The target is a glutaredoxin from a Rickettsiales bacterium, possibly one domain of a longer protein. Glutaredoxins are small enzymes that use glutathione to reduce disulfide bonds.

Target sequence: MKKISIFTSLICPYCTTAKKVLVEQGHDYREIIVDGDQNSKNIMIKKSGGRKTVPQIFIDDFHIGGCEDLINAVNTGFFDKKINEK

The binder is a nanobody, a single antibody domain that reaches its target mainly through three loops, CDR1, CDR2 and CDR3. Its residues are numbered sequentially along the chain shown, not by an antibody scheme.

Starting nanobody: EVQLVESGGGQVETGGSLRLSCQASGSTSSILPMAWFRQRPGKEREFVATITISNGRTTYGSSVKGRFTISRDNAKSTVYLQMNSLKPEDTAVYYCYARDLFNPSWGQGTQVTVSS

The predicted pose of the binder on its target:
Amino acid sequence: MKKISIFTSLICPYCTTAKKVLVEQGHDYREIIVDGDQNSKNIMIKKSGGRKTVPQIFIDDFHIGGCEDLINAVNTGFFDKKINEK
Amino acid sequence: EVQLVESGGGQVETGGSLRLSCQASGSTSSILPMAWFRQRPGKEREFVATITISNGRTTYGSSVKGRFTISRDNAKSTVYLQMNSLKPEDTAVYYCYARDLFNPSWGQGTQVTVSS
């Protein structure tokens, strides 16, 4: 089963929106809060190929992107394609 | 709805210590992280410390690391901020923060004033 993770900050309206989108689509996810956690922030930056902002959403190791990227992926069917691969 | 009440603020001299408390009440069963933020005069609210409820993991803002310690008493639904080696730059209103899945809650704040 593929695992969804999202890197967030505590005060982050886009993070709230992204989490609501995941819930509305019926998906569980693991939230990784980067506030005061440089190690988690560095992992986010490395896994995203350099993105320093939150949120960042992943399906296993595949980078979906930020909030806008997630919404686009859901609306186009790309998110469902990726979660259901293999 | 979660309600948060901070206490323990006050005036203290440079080098002194204070312990802030934040008691959560109401619908507390779904709270995940709790945190402290502060707003210094003329500045935006900034992150101070957080503790996760599930495993007690703590993280700190760089300006307070090594001087402040966040802790929790699970039985009392209370989070503490032990502030040591206080500096005038720590003068601020300190806010308790809690979040259930989506919905943030803020305390009304407690003033900490550190005199020279």

Where does it sit? At the centre is a greasy patch on the target: Leu10 and Ile11 in a loop, Ile33 in a strand. The nanobody's Pro33 (CDR1), Tyr97 (CDR3) and framework residues Phe37, Phe47 and Trp106 all lean on parts of it. To one side is an acidic loop, Asp35-Gly36-Asp37, met by Thr59 of CDR2. To the other, a helix offers Lys19, Lys20 and Val23 to Phe102 of CDR3, while Arg99 reaches Glu31 on a strand.

Keep one caution in mind: nothing here is measured. The structures are predicted, and each verdict on binding is computed from the predicted interface.

Each trial changes the best design so far, and a mutation is carried forward only if the result improves on it.

## Trial 1: p.Arg99Tyr

Arg99, in CDR3, forms a salt bridge with the target's Glu31, though it also sits near the like-charged Lys19. Tyrosine is aromatic and neutral. Where does the p.Arg99Tyr variant land relative to the best design so far?

Result: Below it, by prediction. The model offers no reliable placement for Tyr99. A likely reason is the lost charge: tyrosine cannot form a salt bridge with Glu31. Arg99 stays.

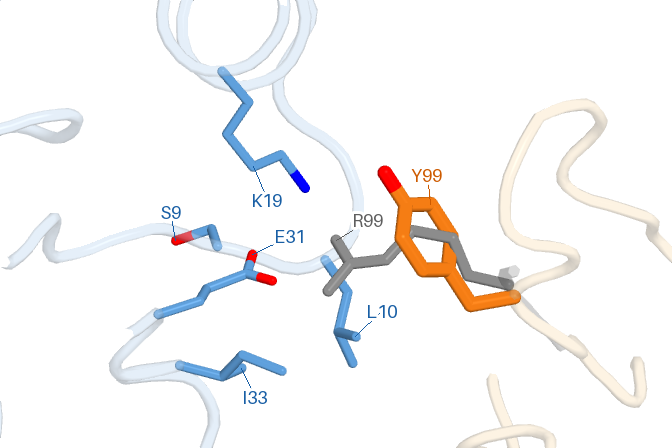
p.Arg99Tyr laid onto the earlier pose, with the old side chain gray, the new one orange and target residues, including Lys19 and Glu31, blue. These views use one predicted model apiece and draw its polar contacts as dashes; a bond that most other predictions lack is treated as absent in the text.

## Trial 2: p.Arg99Phe

The same arginine, with the same salt bridge to Glu31, now gives way to phenylalanine, which has no polar group on its side chain. Is the effect of p.Arg99Phe on predicted affinity positive, negative or null?

Result: Negative. Again the new side chain has no dependable position in the model. Phenylalanine cannot answer the charge of Glu31 either, which probably accounts for some of the loss. The best design so far is unchanged.

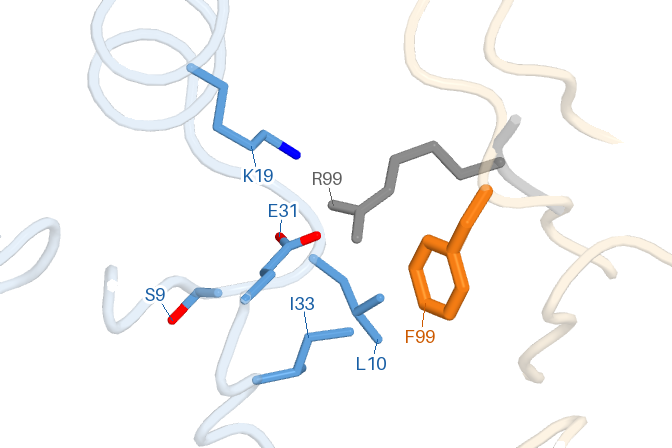
p.Arg99Phe laid onto the earlier pose, near target residues Leu10, Lys19, Glu31 and Ile33.

## Trial 3: p.Pro33Trp

Pro33, in CDR1, is a compact residue resting against the target's Leu10 and Ile33. Tryptophan is also hydrophobic, but far larger. Claim: the p.Pro33Trp variant and the best design so far are predicted to bind the target about equally. True or false?

Result: False; the variant is predicted to bind worse. Trp33 cannot be placed with confidence, so its contacts are unknown. Sheer size may be the trouble, though the model cannot confirm it. Pro33 is kept.

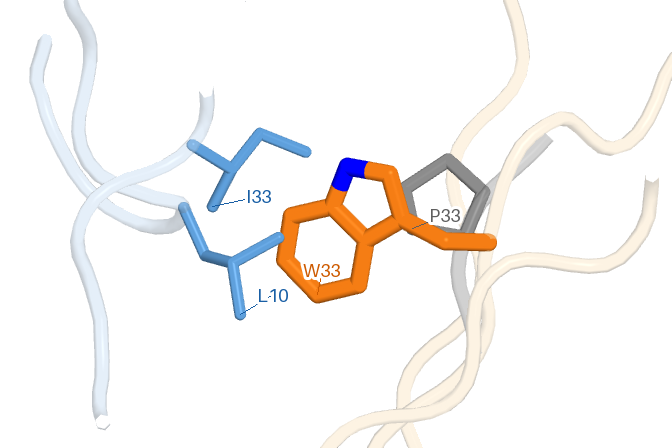
p.Pro33Trp laid onto the earlier pose, beside target residues Leu10 and Ile33.

## Trial 4: p.Leu32Lys

Leu32 is next door in CDR1, yet it makes no lasting contact with the target. The mutation replaces a greasy side chain with a positively charged one. Does p.Leu32Lys weaken or strengthen the predicted grip of this binder on the target?

Result: It strengthens it, by a large margin. Lys32 makes no lasting contact either. The one recorded gain is elsewhere: the backbone of Leu101, in CDR3, now hydrogen-bonds to the target's Lys19. How a change at position 32 leads to this, the contacts do not explain. The best design so far now carries p.Leu32Lys.

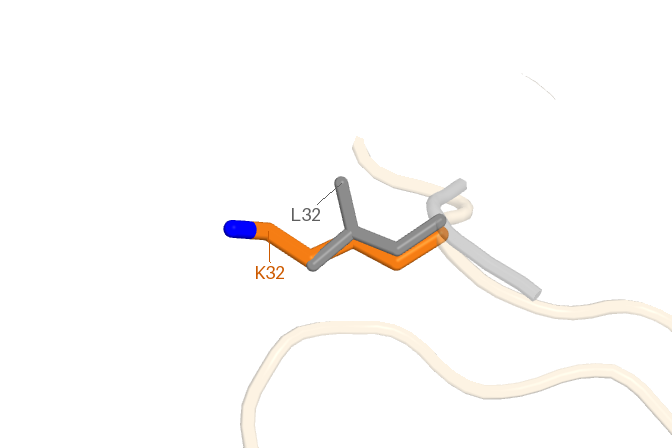
p.Leu32Lys, with no target residue close enough to be drawn.

## Trial 5: p.Tyr97Asn

Tyr97, in CDR3, does two things at Leu10: its ring rests against the residue, and its side chain hydrogen-bonds to the backbone there. Asparagine is smaller and polar, with no ring. Compare the p.Tyr97Asn variant with the best design so far: which is predicted to bind the target more tightly?

Result: The best design so far, by a wide margin. Asn97 has no trustworthy position in the model. Its small polar side chain is probably a poor partner for greasy Leu10. Tyr97 remains.

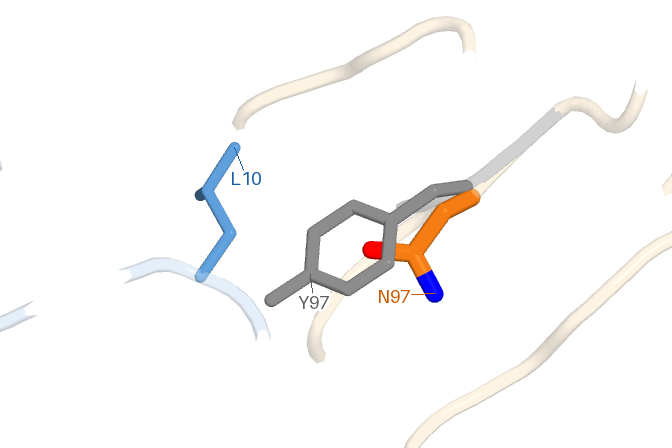
p.Tyr97Asn laid onto the earlier pose, beside target residue Leu10.

## Trial 6: p.Thr59Glu

Thr59, in CDR2, hydrogen-bonds through its side chain to the backbone of Asp35 and touches Gly36 and Asp37. Glutamate is longer and negatively charged. Where does the p.Thr59Glu variant land relative to the best design so far?

Result: Far below it, by prediction. No firm placement emerges for Glu59. Still, a negative charge brought to a loop holding two aspartates should be repelled, and that likely contributes. Thr59 is retained.

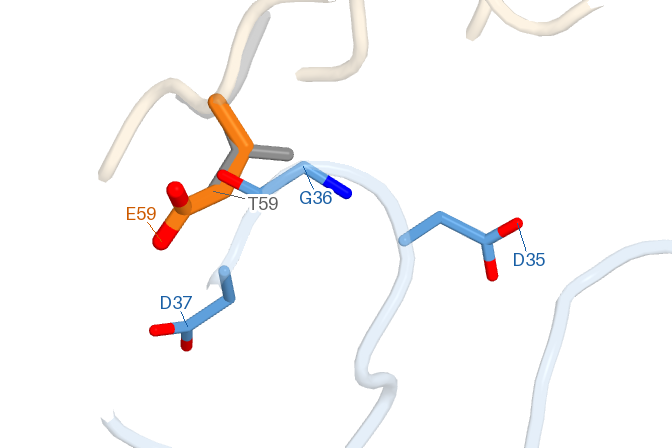
p.Thr59Glu laid onto the earlier pose, near target residues Asp35, Gly36 and Asp37.

## Trial 7: p.Tyr97Phe

Back to Tyr97, which touches Leu10 and hydrogen-bonds to its backbone. Phenylalanine keeps the ring and drops only the hydroxyl. Is the effect of p.Tyr97Phe on predicted affinity positive, negative or null?

Result: Null, or close to it. Phe97 still rests against Leu10 but loses the hydrogen bond, while the binder's Arg99 gains one to the same backbone. That exchange may explain the near tie. With no improvement, tyrosine stays in the best design so far.

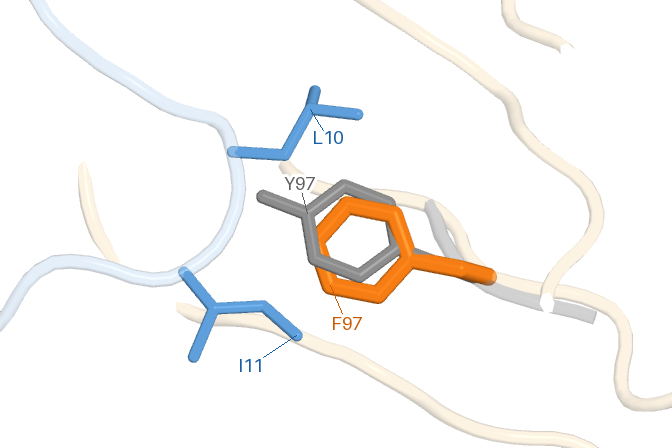
p.Tyr97Phe beside target residues Leu10 and Ile11.

## Trial 8: p.Arg99Lys

Arg99 pairs with Glu31 despite having Lys19 nearby. Lysine carries the same positive charge on a different side chain. Claim: the p.Arg99Lys variant and the best design so far are predicted to bind the target about equally. True or false?

Result: False; the variant is predicted to bind far worse. Lys99 remains close to the like-charged Lys19, but the salt bridge with Glu31 is gone. The likely reading is that the repulsion persists without the attraction that offset it. Arg99 stays.

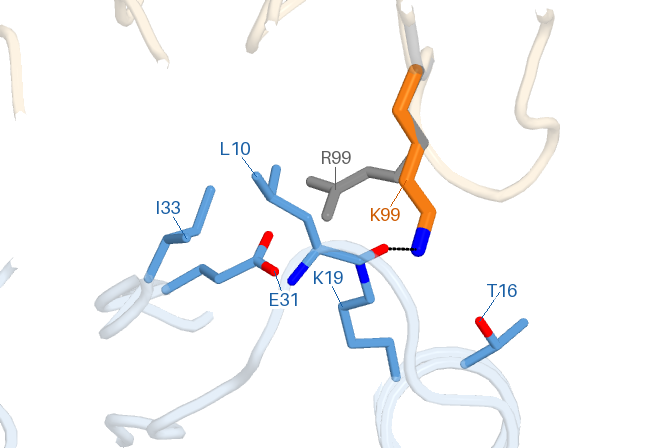
p.Arg99Lys near target residues Lys19 and Glu31, with Leu10, Thr16 and Ile33.

## Trial 9: p.Leu101Gln

Leu101, in CDR3, contributes a hydrogen bond from its backbone to the target's Lys19; its side chain has no recorded contact. Glutamine is polar and can hydrogen-bond through its side chain. Does p.Leu101Gln weaken or strengthen the predicted grip on the target?

Result: It strengthens it, plainly. The backbone bond to Lys19 survives, and Gln101 adds a hydrogen bond to Tyr29 and rests against that residue. The new polar contact probably helps. The best design so far now carries p.Leu32Lys + p.Leu101Gln.

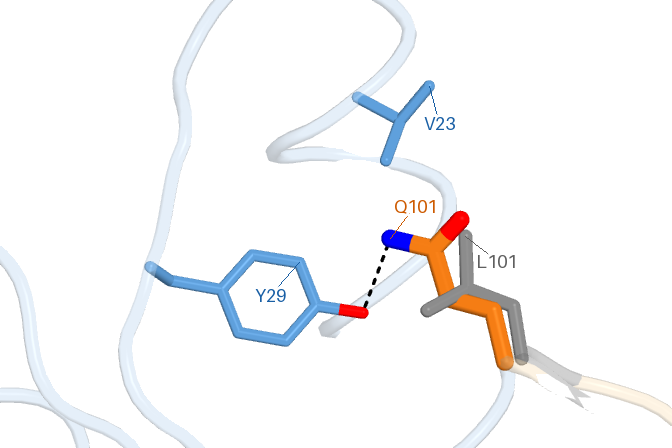
p.Leu101Gln near target residues Val23 and Tyr29.

## Trial 10: p.Thr59Pro

Thr59 holds the backbone of Asp35 by a hydrogen bond and touches Gly36 and Asp37. Proline is similar in size, but its side chain cannot hydrogen-bond. Compare the p.Thr59Pro variant with the best design so far: which is predicted to bind the target more tightly?

Result: The best design so far, by a wide margin. Pro59 keeps only the contact with Gly36. The missing hydrogen bond to Asp35 is a probable cause. Thr59 is kept.

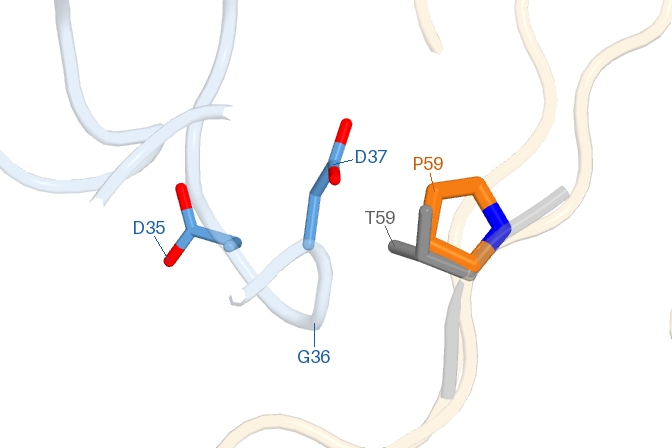
p.Thr59Pro near target residues Asp35, Gly36 and Asp37.

## Trial 11: p.Arg99Gln

Glutamine at position 99 would remove the positive charge that pairs with Glu31 and sits near Lys19, while staying polar. Where does the p.Arg99Gln variant land relative to the best design so far?

Result: Below it, by prediction. Gln99 gains a hydrogen bond to Lys19, but the salt bridge with Glu31 disappears, and so do Gln101's hydrogen bonds to Lys19 and Tyr29. One new bond seems not to repay those losses. Arg99 remains.

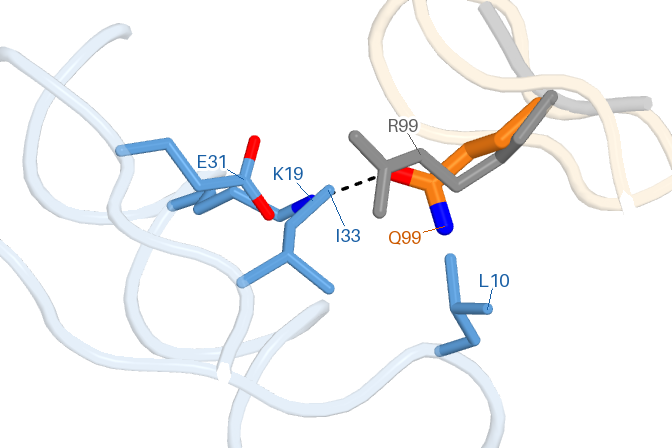
p.Arg99Gln near target residues Leu10, Lys19, Glu31 and Ile33.

## Trial 12: p.Thr59Leu

Thr59, again, bonds to the backbone of Asp35 and touches Gly36 and Asp37. Leucine is larger and wholly greasy. Is the effect of p.Thr59Leu on predicted affinity positive, negative or null?

Result: Negative, and strongly so. The model does not settle on a position for Leu59. Its side chain cannot hydrogen-bond to Asp35, and a greasy group is likely a poor match for this polar loop. The best design so far is unchanged.

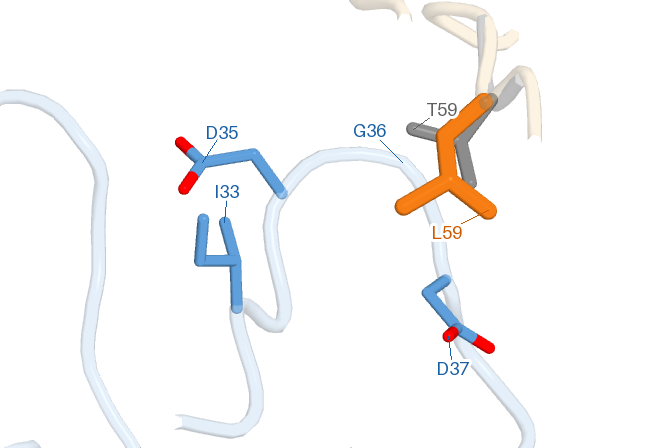
p.Thr59Leu laid onto the earlier pose, near target residues Ile33, Asp35, Gly36 and Asp37.

## Trial 13: p.Phe102Asp

Phe102, in CDR3, lies against the target's Lys19, Lys20 and Val23. Aspartate is small and negative, and two lysines are close at hand. Claim: the p.Phe102Asp variant and the best design so far are predicted to bind the target about equally. True or false?

Result: False; the variant is predicted to bind far worse. Asp102 does form a salt bridge with Lys19, but it also nears the like-charged Glu31, and contacts with Lys20 and Val23 vanish. Gln101's hydrogen bonds to Lys19 and Tyr29 go too. The salt bridge apparently cannot replace the broad aromatic contact. Phe102 stays.

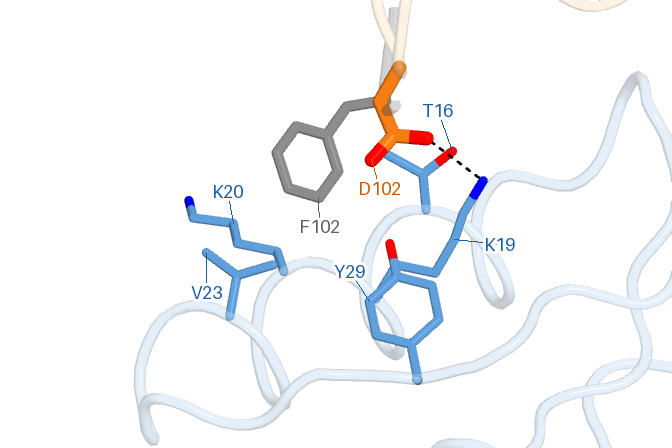
p.Phe102Asp near target residues Lys19, Lys20 and Val23, with Thr16 and Tyr29.

## Trial 14: p.Arg99His

Histidine is an aromatic, polar stand-in for Arg99, the partner of Glu31 and neighbour of Lys19. Does p.Arg99His weaken or strengthen the predicted grip on the target?

Result: It weakens it. His99 has only marginal contact with Leu10, Thr16 and Lys19, and none is recorded with Glu31. Loss of that salt bridge is the likeliest reason. Arg99 is retained.

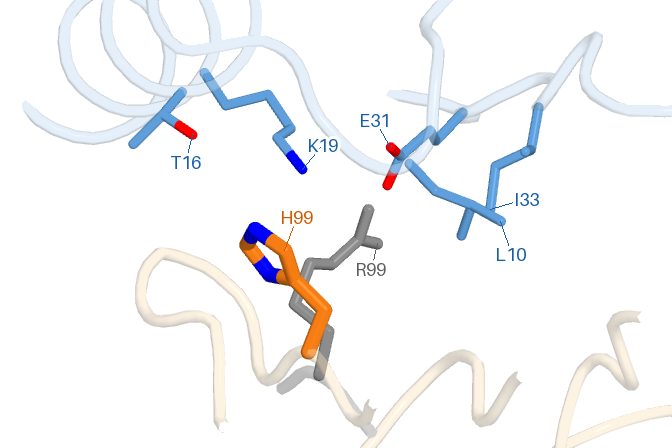
p.Arg99His near target residues Leu10, Thr16, Lys19, Glu31 and Ile33.

## Trial 15: p.Tyr97Met

Tyr97 offers Leu10 a ring and a hydrogen bond to its backbone. Methionine is hydrophobic and flexible, but not aromatic. Compare the p.Tyr97Met variant with the best design so far: which is predicted to bind the target more tightly?

Result: The best design so far, by a wide margin. Met97 has no settled position in the model. The absent ring is a plausible cause, since greasiness alone evidently does not suffice. Tyr97 remains.

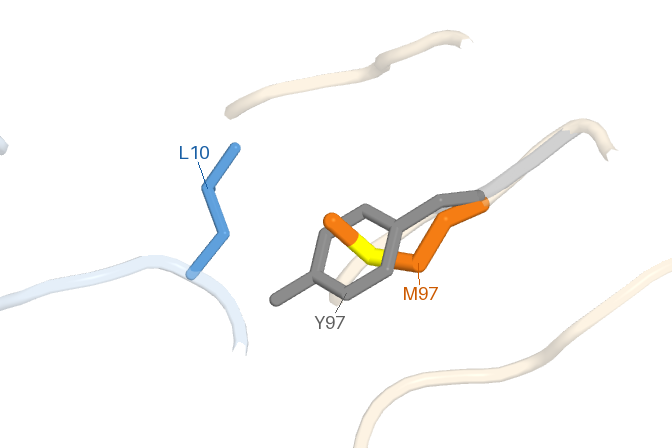
p.Tyr97Met laid onto the earlier pose, beside target residue Leu10.

## Trial 16: p.Phe102Arg

Phe102 covers Lys19, Lys20 and Val23. Arginine is long enough to reach across the helix, but positively charged. Where does the p.Phe102Arg variant land relative to the best design so far?

Result: Far below it, by prediction. Arg102 touches only Lys20. A positive charge placed among lysines is probably unwelcome, and the contact with Val23 is lost. Phe102 stays.

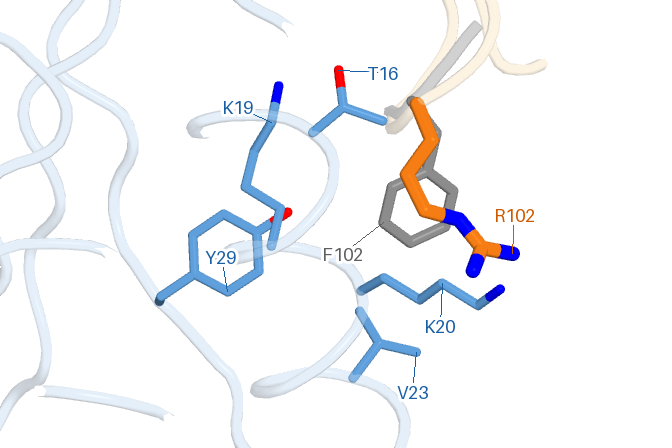
p.Phe102Arg near target residues Lys19, Lys20 and Val23, with Thr16 and Tyr29.

## Trial 17: p.Ala35Asp

Ala35, in CDR1, has only a glancing contact with Leu10. Aspartate is larger and negatively charged. Is the effect of p.Ala35Asp on predicted affinity positive, negative or null?

Result: Negative, by a large margin. Asp35 of the binder cannot be placed reliably, so the contacts say little. A charge next to greasy Leu10 is a reasonable suspect. Ala35 is kept.

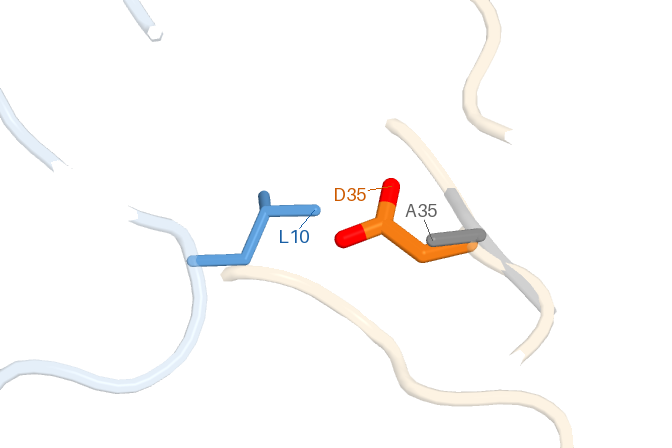
p.Ala35Asp laid onto the earlier pose, beside target residue Leu10.

## Trial 18: p.Pro33Val

Pro33 rests against Leu10 and Ile33. Valine is also small and hydrophobic, but lacks proline's ring. Claim: the p.Pro33Val variant and the best design so far are predicted to bind the target about equally. True or false?

Result: False; the variant is predicted to bind better, by a plain margin. Val33 keeps its contact with Ile33, though the one with Leu10 is no longer seen. Meanwhile the backbone of Phe102 gains a hydrogen bond to Thr16, which may contribute. The mutation is carried forward.

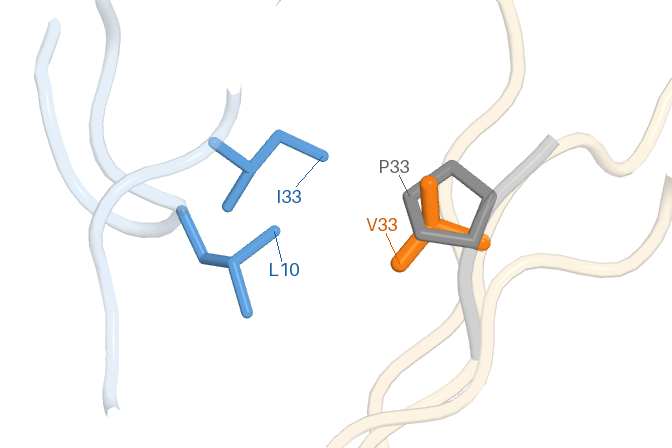
p.Pro33Val beside target residues Leu10 and Ile33.

## The best design overall

The best design overall carries p.Leu32Lys + p.Pro33Val + p.Leu101Gln and is predicted to bind far better than the starting nanobody.

Final nanobody: EVQLVESGGGQVETGGSLRLSCQASGSTSSIKVMAWFRQRPGKEREFVATITISNGRTTYGSSVKGRFTISRDNAKSTVYLQMNSLKPEDTAVYYCYARDQFNPSWGQGTQVTVSS

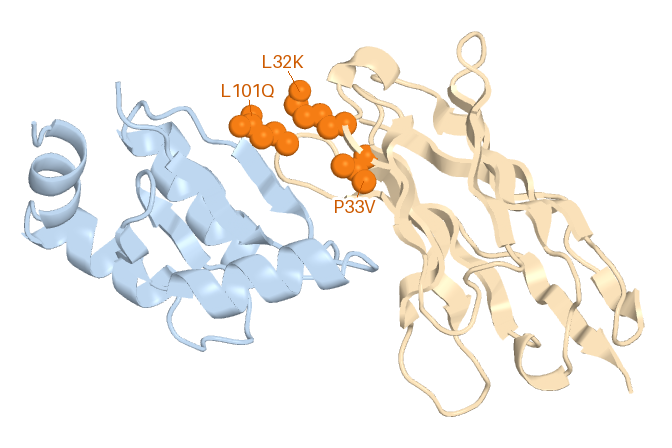
The whole final complex, with the target pale blue, the binder pale orange and the side chains that differ from the start shown as orange spheres.

## What this target wants from a binder

The predictions favor a binder that treats the site as three neighbourhoods.

At the greasy centre, position 97 wants an aromatic ring against Leu10: tyrosine and phenylalanine come out about level, while asparagine and methionine fall far behind. Position 33 suits a small hydrophobic residue, with valine ahead of proline and bulky tryptophan behind it. Position 35 should avoid aspartate. Phe37, Phe47 and Trp106 also touch this region, but no trial tests them.

At the acidic loop, position 59 wants threonine, small and able to hydrogen-bond to the backbone of Asp35. Glutamate, proline and leucine all do far worse, so avoid negative charge there, and side chains that cannot make that bond.

Along the helix and its neighbouring strand, position 99 wants arginine, paired with Glu31. All five replacements do worse, even lysine, so positive charge alone is not enough. Position 102 favors phenylalanine over either charge tried; other uncharged residues remain untested. At position 101, polar glutamine, which reaches Tyr29, is favored over leucine.

One lesson stays open. Lysine at position 32 brings a large predicted gain without touching the target, so its benefit is worth noting but not yet explained.